# Reading a Minibinder Interface, Side Chain by Side Chain

Target, a gamma-glutamylcyclotransferase family protein from Gammaproteobacteria: MTATDLVFVYGTLRPGERNAHWLAGAQHLGPSVSPAAYTLCDTGPYPAALPYGHTALVGDVYAVDATTLADLDTLESYPVFYSRRVIETDYGPAWIYVWAAMRKHDWPVIIEGDWVRRNTRPAIN

Starting minibinder, 64 residues: DRERIEEMIREVEEQKEIIKERLLELLKRSGDELKFRDAKEQSERHMKMLEEMKKALEKLLAKV

Structure prediction before any mutation:
């Protein structure tokens, strides 16, 4: 039996999002929130979690087999554009894809850490 | 530090090759047209970003 990994997804792989079908065969364990250790950026077509900062990411945890993990690595251009690290979730330790590429950022920050609700109107100044 | 800028440019070219190889492996492994389409689109975005990084590095190198 191949070992099963947990993956915490915070972007286009979340239920109802553009790439959710990549996880259609995987077991959805439920929603979770990451440690408050990231900065979530909006690149336009997808988010990028920077591996530093003080934002907790809103996401979901899936149990995946080795084939699915390899497919996700391809989608994320691992290890070039995203790297993986282990974080604690409500369902145990899980992989998270974090931005690894070197570049100057001018991407907007998603202050709430929630890609799905990123277009929610901010509070009145 | 001209030498470091030149090394970063070489690294960018190697990273482009890694992405191309991974995409080809997915095509051979999966046969899933939807996954390949999605991965190809993402890879093309990443390749464009790498090319932009290379151009910025070349511009910086010209000032050194």
């Amino acid at each position: 039996m191949t070992a099963t990994d947990l993956v915490f997804v915070y972007g286009t792989l979340r239920p109802g999002e553009r790439n959710a079908h990549w996880l259609a065969g995987a077991q959805h364990l439920g929603p979770s929130v990451s440690p408050a250790a990231y900065t979530l950026c909006d690149t336009g077509p997808y988010p990028a979690a920077l591996p530093y900062g003080h934002t907790a990411l809103v996401g979901d945890v899936y149990a995946v087999d080795a084939t699915t993990l390899a497919d996700l690595d391809t989608l994320e251009s691992y290890p070039v554009f995203y790297s993986r690290r282990v974080i604690e979730t409500d369902y145990g330790p899980a992989w998270i894809y974090v931005w690894a590429a070197m570049r100057k950022h001018d991407w907007p920050v998603i202050i709430e850490g929630d890609w799905v609700r990123r277009n929610t109107r901010p509070a009145i100044n | 530090d001209r030498e470091r800028i030149e090394e970063m440019i070489r690294e960018v070219e190697e990273q482009k090759e890694i992405i191309k190889e991974r995409l080809l492996e997915l095509l051979k492994r999966s046969g899933d047209e939807l996954k390949f389409r999605d991965a190809k689109e993402q890879s093309e975005r990443h390749m464009k970003m790498l090319e932009e990084m290379k151009k910025a590095l070349e511009k910086l190198l010209a000032k050194v």

Two binder helices cover the site. At one end, the target presents helical residues, including His21, Trp22, Asp71 and Thr74. At the other, its loops offer polar groups on Tyr46 and Ser77 and a hydrophobic patch at Val80 and Phe81.

All structures and binding effects here are computed, and only experiments could confirm them. Each round mutates the best design so far. Mutated residues always belong to the binder, and the partners they touch to the target.

## Round 1

Q: Ile19 rests against target Ser77, Val80 and Phe81, while Lys35 touches Trp22 and forms a salt bridge with Asp71. What do I19L and K35E do?

A: Predicted affinity is lower, and no reliable pose emerges. Glutamate may repel Asp71, though leucine's different branching could also matter.

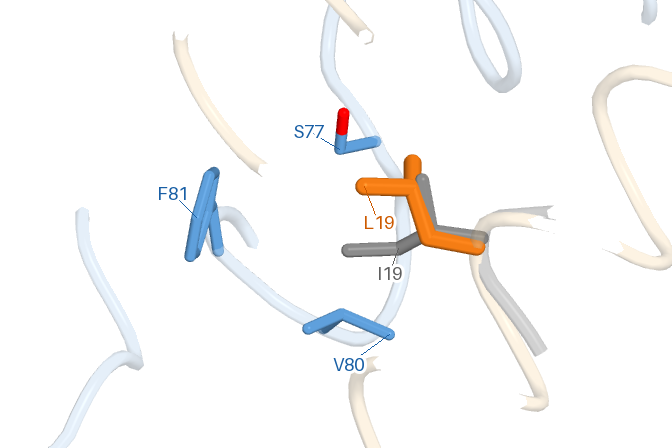
I19L beside target Ser77, Val80 and Phe81, with the old side chain gray, the new one orange and target residues blue. The close-ups each come from a single predicted structure, whose polar contacts are dashed; the discussion ignores those that don't recur across predictions.

## Round 2

Q: Arg22 hydrogen-bonds to the target's Tyr78 backbone, and Arg29 pairs with Asp71. How do R22W and R29K fare?

A: The pair is computed to be unfavorable, leaving the binder's placement uncertain. A rigid indole or a shorter lysine may fail to reproduce arginine's polar contacts.

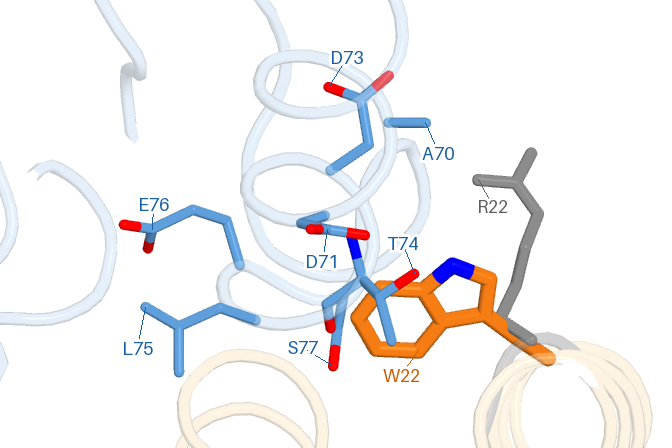
R22W overlaid on the earlier pose, near target Asp73, Thr74 and Ser77.

## Round 3

Q: His46 hydrogen-bonds to target Tyr46 and Ser77, and Met49 lies against Phe81, Trp99 and Trp107. What follows from H46N with M49V?

A: The modelled interface deteriorates, with no dependable pose. Both side chains shrink, perhaps leaving this aromatic patch poorly covered.

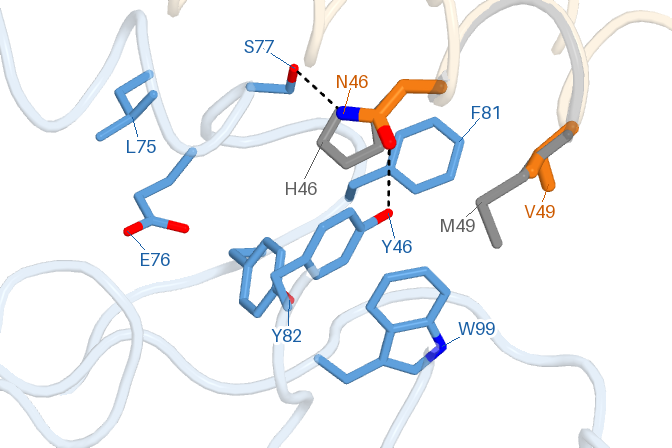
H46N and M49V among target Tyr46, Ser77, Phe81 and Trp99.

## Round 4

Q: Leu34 touches target His21, and Asp38 hydrogen-bonds to His21 and Trp22. What about L34D and D38N?

A: Predicted affinity is about the same, so the starting design stays. Asp34 only grazes His21, while Asn38 bonds to Asn19 and His21, possibly an even trade.

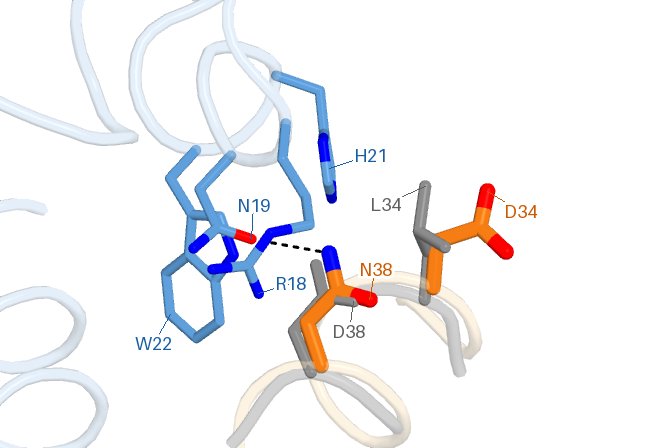
L34D and D38N near target Asn19, His21 and Trp22.

## Round 5

Q: Gln15 contacts target Val80, and Arg22 bonds to the Tyr78 backbone. Where do Q15M and R22K lead?

A: The modelled interface holds roughly level, and neither mutation is kept. Met15 still meets Val80, and Lys22 leans on Tyr78 without the hydrogen bond, suggesting that bond is dispensable.

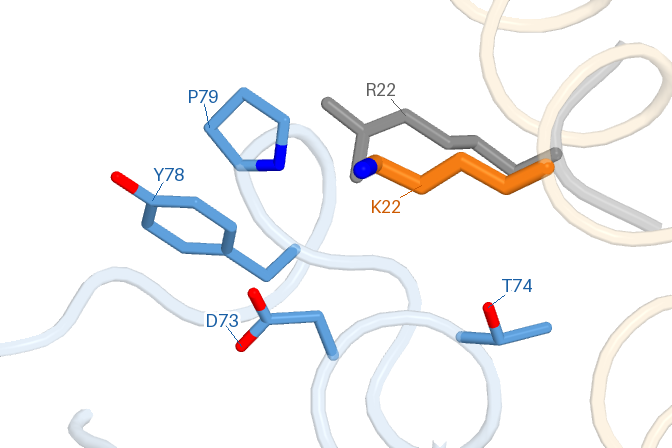
R22K beside target Thr74 and Tyr78.

## Round 6

Q: Leu34 sits against target His21, and Leu50 against Phe81. What happens with L34H and L50M?

A: Predicted affinity is lower, and the binder cannot be placed with confidence. Either leucine's packing may be missed, but there are no contacts to settle it.

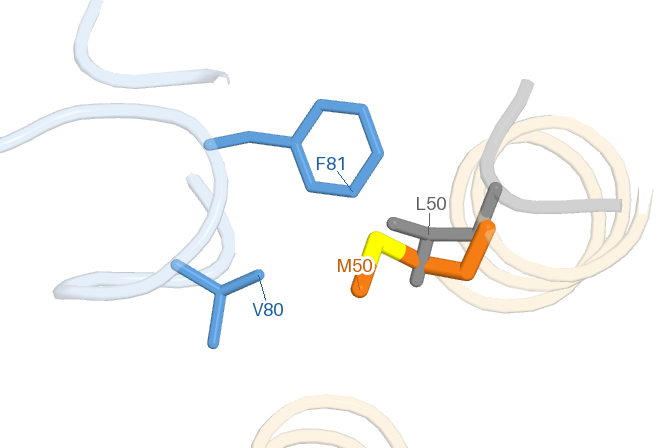
L50M near target Val80 and Phe81.

## Round 7

Q: Asp38 hydrogen-bonds to target His21 and Trp22 and also presses against Trp22. What does D38E, one carbon longer, do?

A: The modelled interface improves, making this the best design so far. Glu38 keeps the hydrogen bonds without the packing. Elsewhere, binder Leu26 gains contact with Asp71 and Leu50 with Val80, while Met53 leaves Arg103. The extra reach may let the helices settle more comfortably.

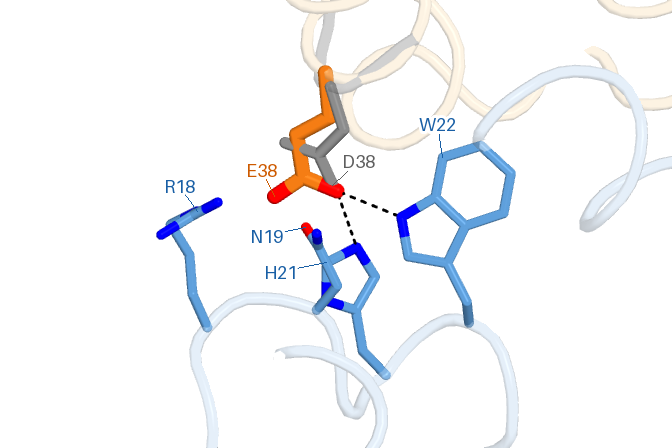
D38E beside target His21 and Trp22.

## Round 8

Q: Arg22 now touches target Thr74 and Tyr78, and Gln42 contacts Tyr46 and Leu75. What comes of R22E and Q42K?

A: Predicted affinity is much lower, without a trustworthy pose. Glu22 may be repelled by nearby target Asp73, and Lys42 may bury a charge against hydrophobic surface.

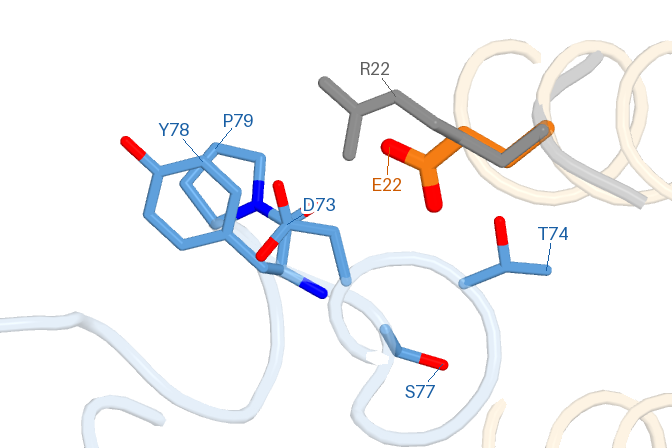
R22E overlaid on the earlier pose, near target Asp73, Thr74 and Tyr78.

## Round 9

Q: Arg22 still bonds to the target's Tyr78 backbone, and Leu34 touches His21. How do R22L and L34R compare?

A: Together they are computed to be favorable, and both are carried forward. Leu22 nestles against Thr74 and Ser77, with a backbone hydrogen bond to Thr74. Arg34 keeps the His21 contact and adds a hydrogen bond. Either change could explain the gain.

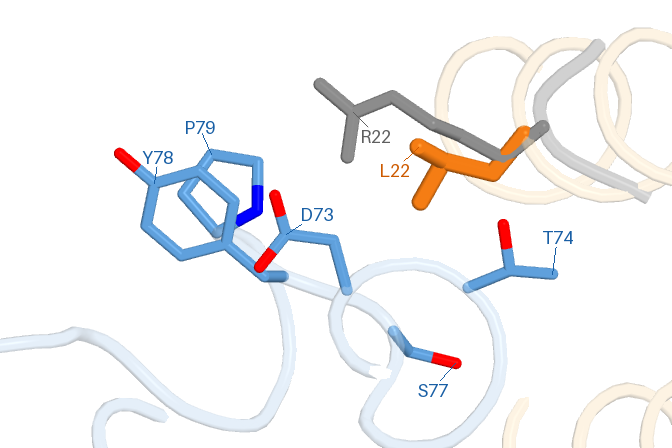
R22L beside target Thr74, Ser77 and Tyr78.

## Round 10

Q: Arg29 forms a salt bridge with target Asp71, and His46 bonds to Tyr46 and Ser77. What do R29M and H46W bring?

A: The modelled interface deteriorates sharply, and the pose becomes uncertain. Methionine cannot form the salt bridge, and tryptophan may be too large for histidine's space.

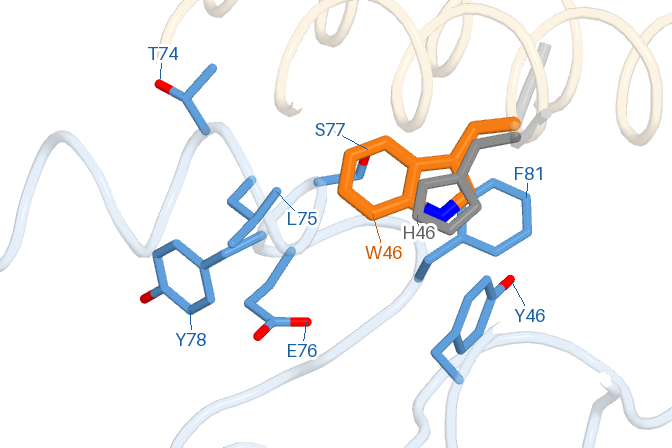
H46W overlaid on the earlier pose, among target Tyr46, Ser77 and Phe81.

## Round 11

Q: Leu22 contacts target Thr74 and Ser77, while Arg45 touches Pro45 and lies near the similarly charged Arg18. What about L22R with R45P?

A: Predicted affinity is lower. Arg22 recovers its Tyr78 backbone bond, and the binder's new proline scarcely reaches target Tyr46. Proline may disrupt the second helix, though losing Leu22 could also contribute.

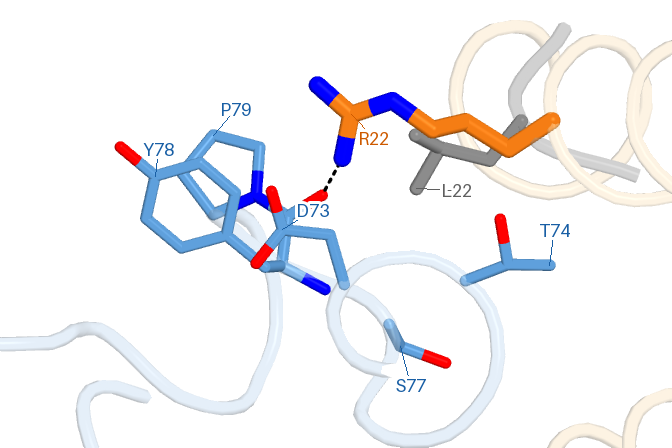
L22R near target Thr74, Ser77 and Tyr78.

## Round 12

Q: Glu14 has no steady target contact, and Leu26 touches Asp71 and Thr74. What follows from E14R and L26M?

A: Predicted affinity is much higher, and both mutations join the best design so far. Met26 reaches Trp22 as well as Asp71 and Thr74, although binder Lys35 loses its salt bridge. Flexible methionine may fill this space better. Arg14 makes no steady contact, but could help through overall charge or helix stability.

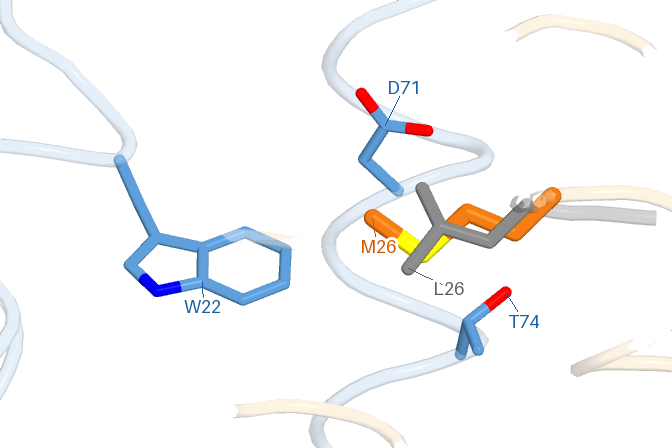
L26M among target Trp22, Asp71 and Thr74.

## Round 13

Q: Lys35 now lies along target Trp22 and hydrogen-bonds to its backbone. What does K35E do alone?

A: It is computed to be strongly unfavorable, with no reliable placement. Glutamate cannot donate that hydrogen bond, and its charge probably repels nearby Asp71.

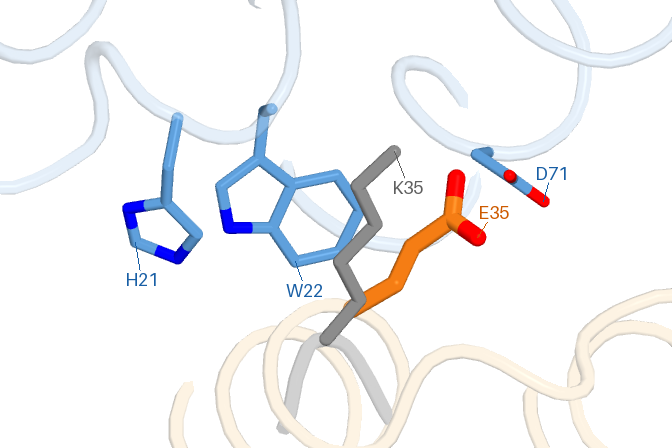
K35E overlaid on the earlier pose, near target His21, Trp22 and Asp71.

## Round 14

Q: Ala39 rests on target Trp22. How does A39L fare?

A: The modelled interface deteriorates greatly. Leu39 meets Thr74 and Leu75 instead, while binder Leu22, Met26 and Gln42 lose contact with Thr74, Asp71 and Tyr46, respectively. The added bulk seems to wedge the surfaces apart.

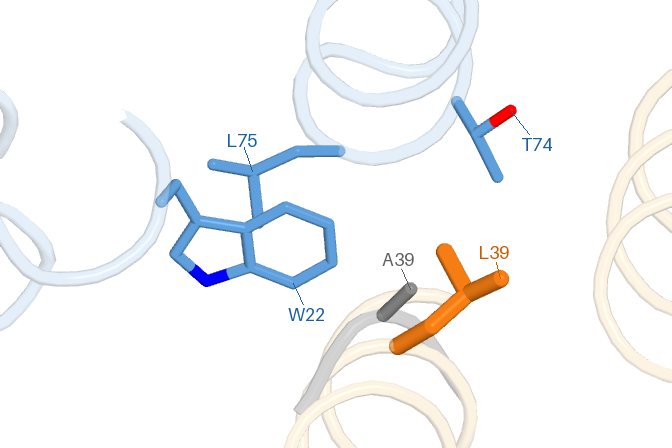
A39L beside target Trp22, Thr74 and Leu75.

## Round 15

Q: Gln15 touches target Val80, and Arg34 hydrogen-bonds to His21. Where do Q15I and R34Q lead?

A: Predicted affinity is much lower. Ile15 retains the Val80 contact, but Gln34 hardly reaches His21. That loss is a plausible cause, although isoleucine's effect is not isolated.

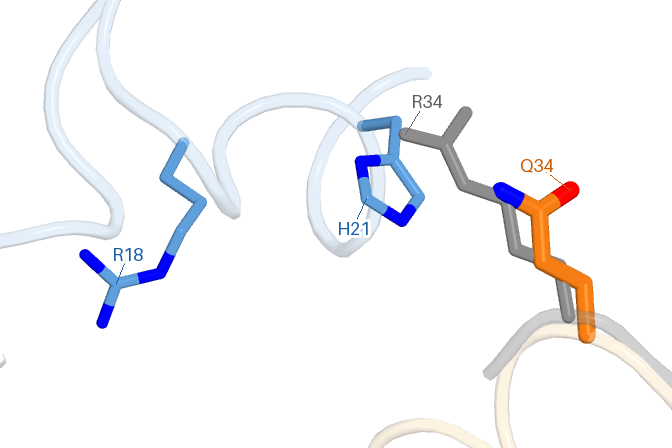
R34Q near target Arg18 and His21.

## Round 16

Q: Glu38 bonds to target His21 and Trp22, and Gln42 contacts Tyr46 and Leu75. What comes of E38D and Q42M?

A: The combination is computed to be unfavorable. Met42 keeps the same partners, while Asp38 bonds to His21 but only packs against Trp22. This fits the preference for glutamate in round 7, though methionine may share the cost.

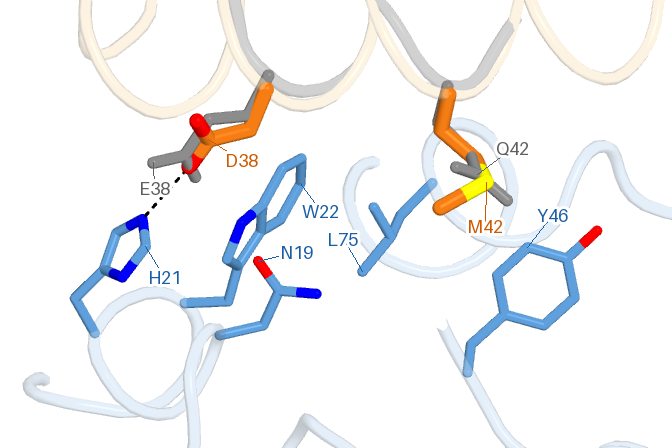
E38D and Q42M near target His21, Trp22, Tyr46 and Leu75.

## Round 17

Q: Arg34 bonds to target His21, while His46 bonds to Ser77 and touches Phe81. What happens with R34K and H46N?

A: Predicted affinity is essentially unchanged, and neither is adopted. Lys34 and Asn46 preserve those hydrogen bonds, and Asn46 still meets Phe81. This tolerance hints that M49V was the costlier mutation in round 3, although the surrounding sequence differs.

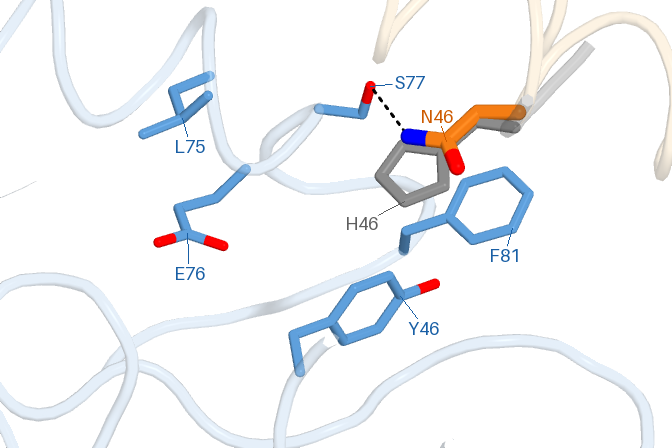
H46N among target Tyr46, Ser77 and Phe81.

## Round 18

Q: Lys35 packs against target Trp22 and bonds to its backbone. What does K35W do?

A: The modelled interface deteriorates severely, leaving no convincing pose. This position apparently suits a slender, positive side chain, since both an acid and a large aromatic fare poorly.

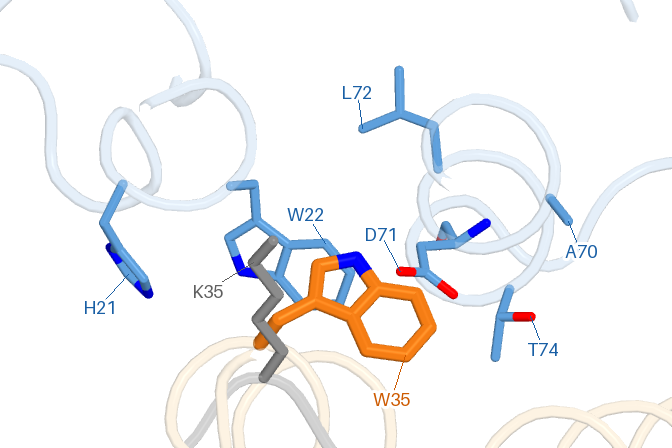
K35W overlaid on the earlier pose, near target Trp22, Asp71 and Thr74.

## Round 19

Q: His46 bonds to target Ser77, and both it and Leu50 touch Phe81. How do H46Y and L50V fare?

A: They are computed to be highly unfavorable. The binder's new tyrosine touches target Tyr46, Ser77, Phe81, Tyr82 and Trp99 but lacks the Ser77 hydrogen bond, while Val50 still meets Phe81. Wider contact may not compensate for that bond, and valine is also a poorer helix former.

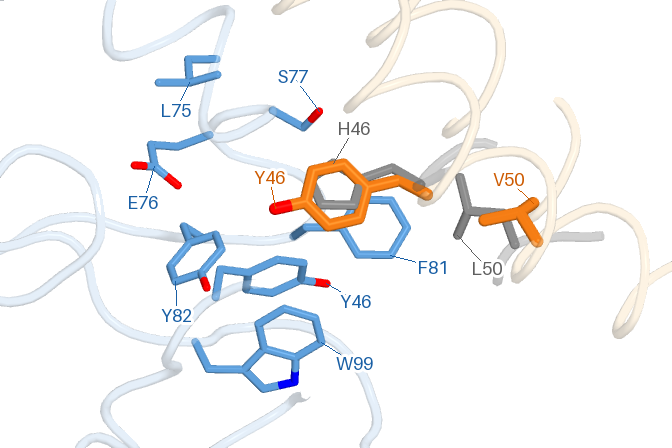
H46Y and L50V among target Tyr46, Ser77, Phe81 and Trp99.

## What the target wants

The best design overall carries E14R, R22L, L26M, L34R and D38E, and its predicted affinity is much higher than the starting design's.

Final sequence: DRERIEEMIREVERQKEIIKELLLEMLKRSGDERKFREAKEQSERHMKMLEEMKKALEKLLAKV

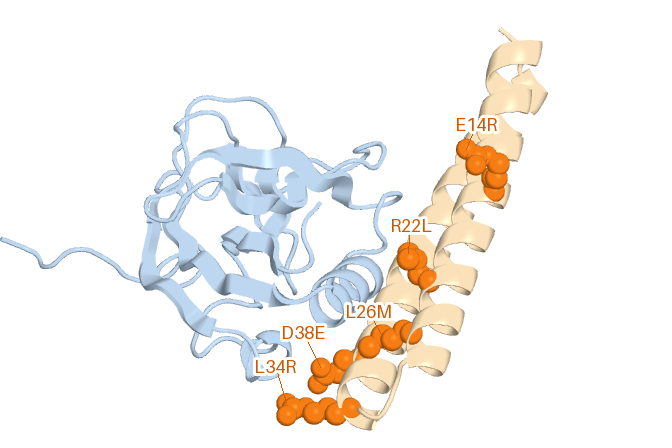
The final complex, with the target pale blue, the binder pale orange and side chains that differ from the start as orange spheres.

Around target His21 and Trp22, the predictions favor long hydrogen-bonding side chains on the binder: glutamate at 38, lysine at 35, and arginine or perhaps lysine at 34. Beside them, position 39 does better as a small alanine. Single mutations support the choices at 35, 38 and 39, while the other preferences rest on paired mutations or contacts alone.

Along target Asp71 and Thr74, the favored design places hydrophobic Leu22 and Met26, with Arg29 supplying a salt bridge. At the loop end, binder Ile18, Ile19, Met49 and Leu50 cover the Val80 and Phe81 patch, and position 46 suits a modestly sized hydrogen-bond partner for Ser77, such as histidine or asparagine.

The predictions argue against glutamate or tryptophan at binder position 35 and added bulk at 39. More tentatively, they disfavor large aromatics at 46, an acid at 22, lysine at 42 and proline within the second helix.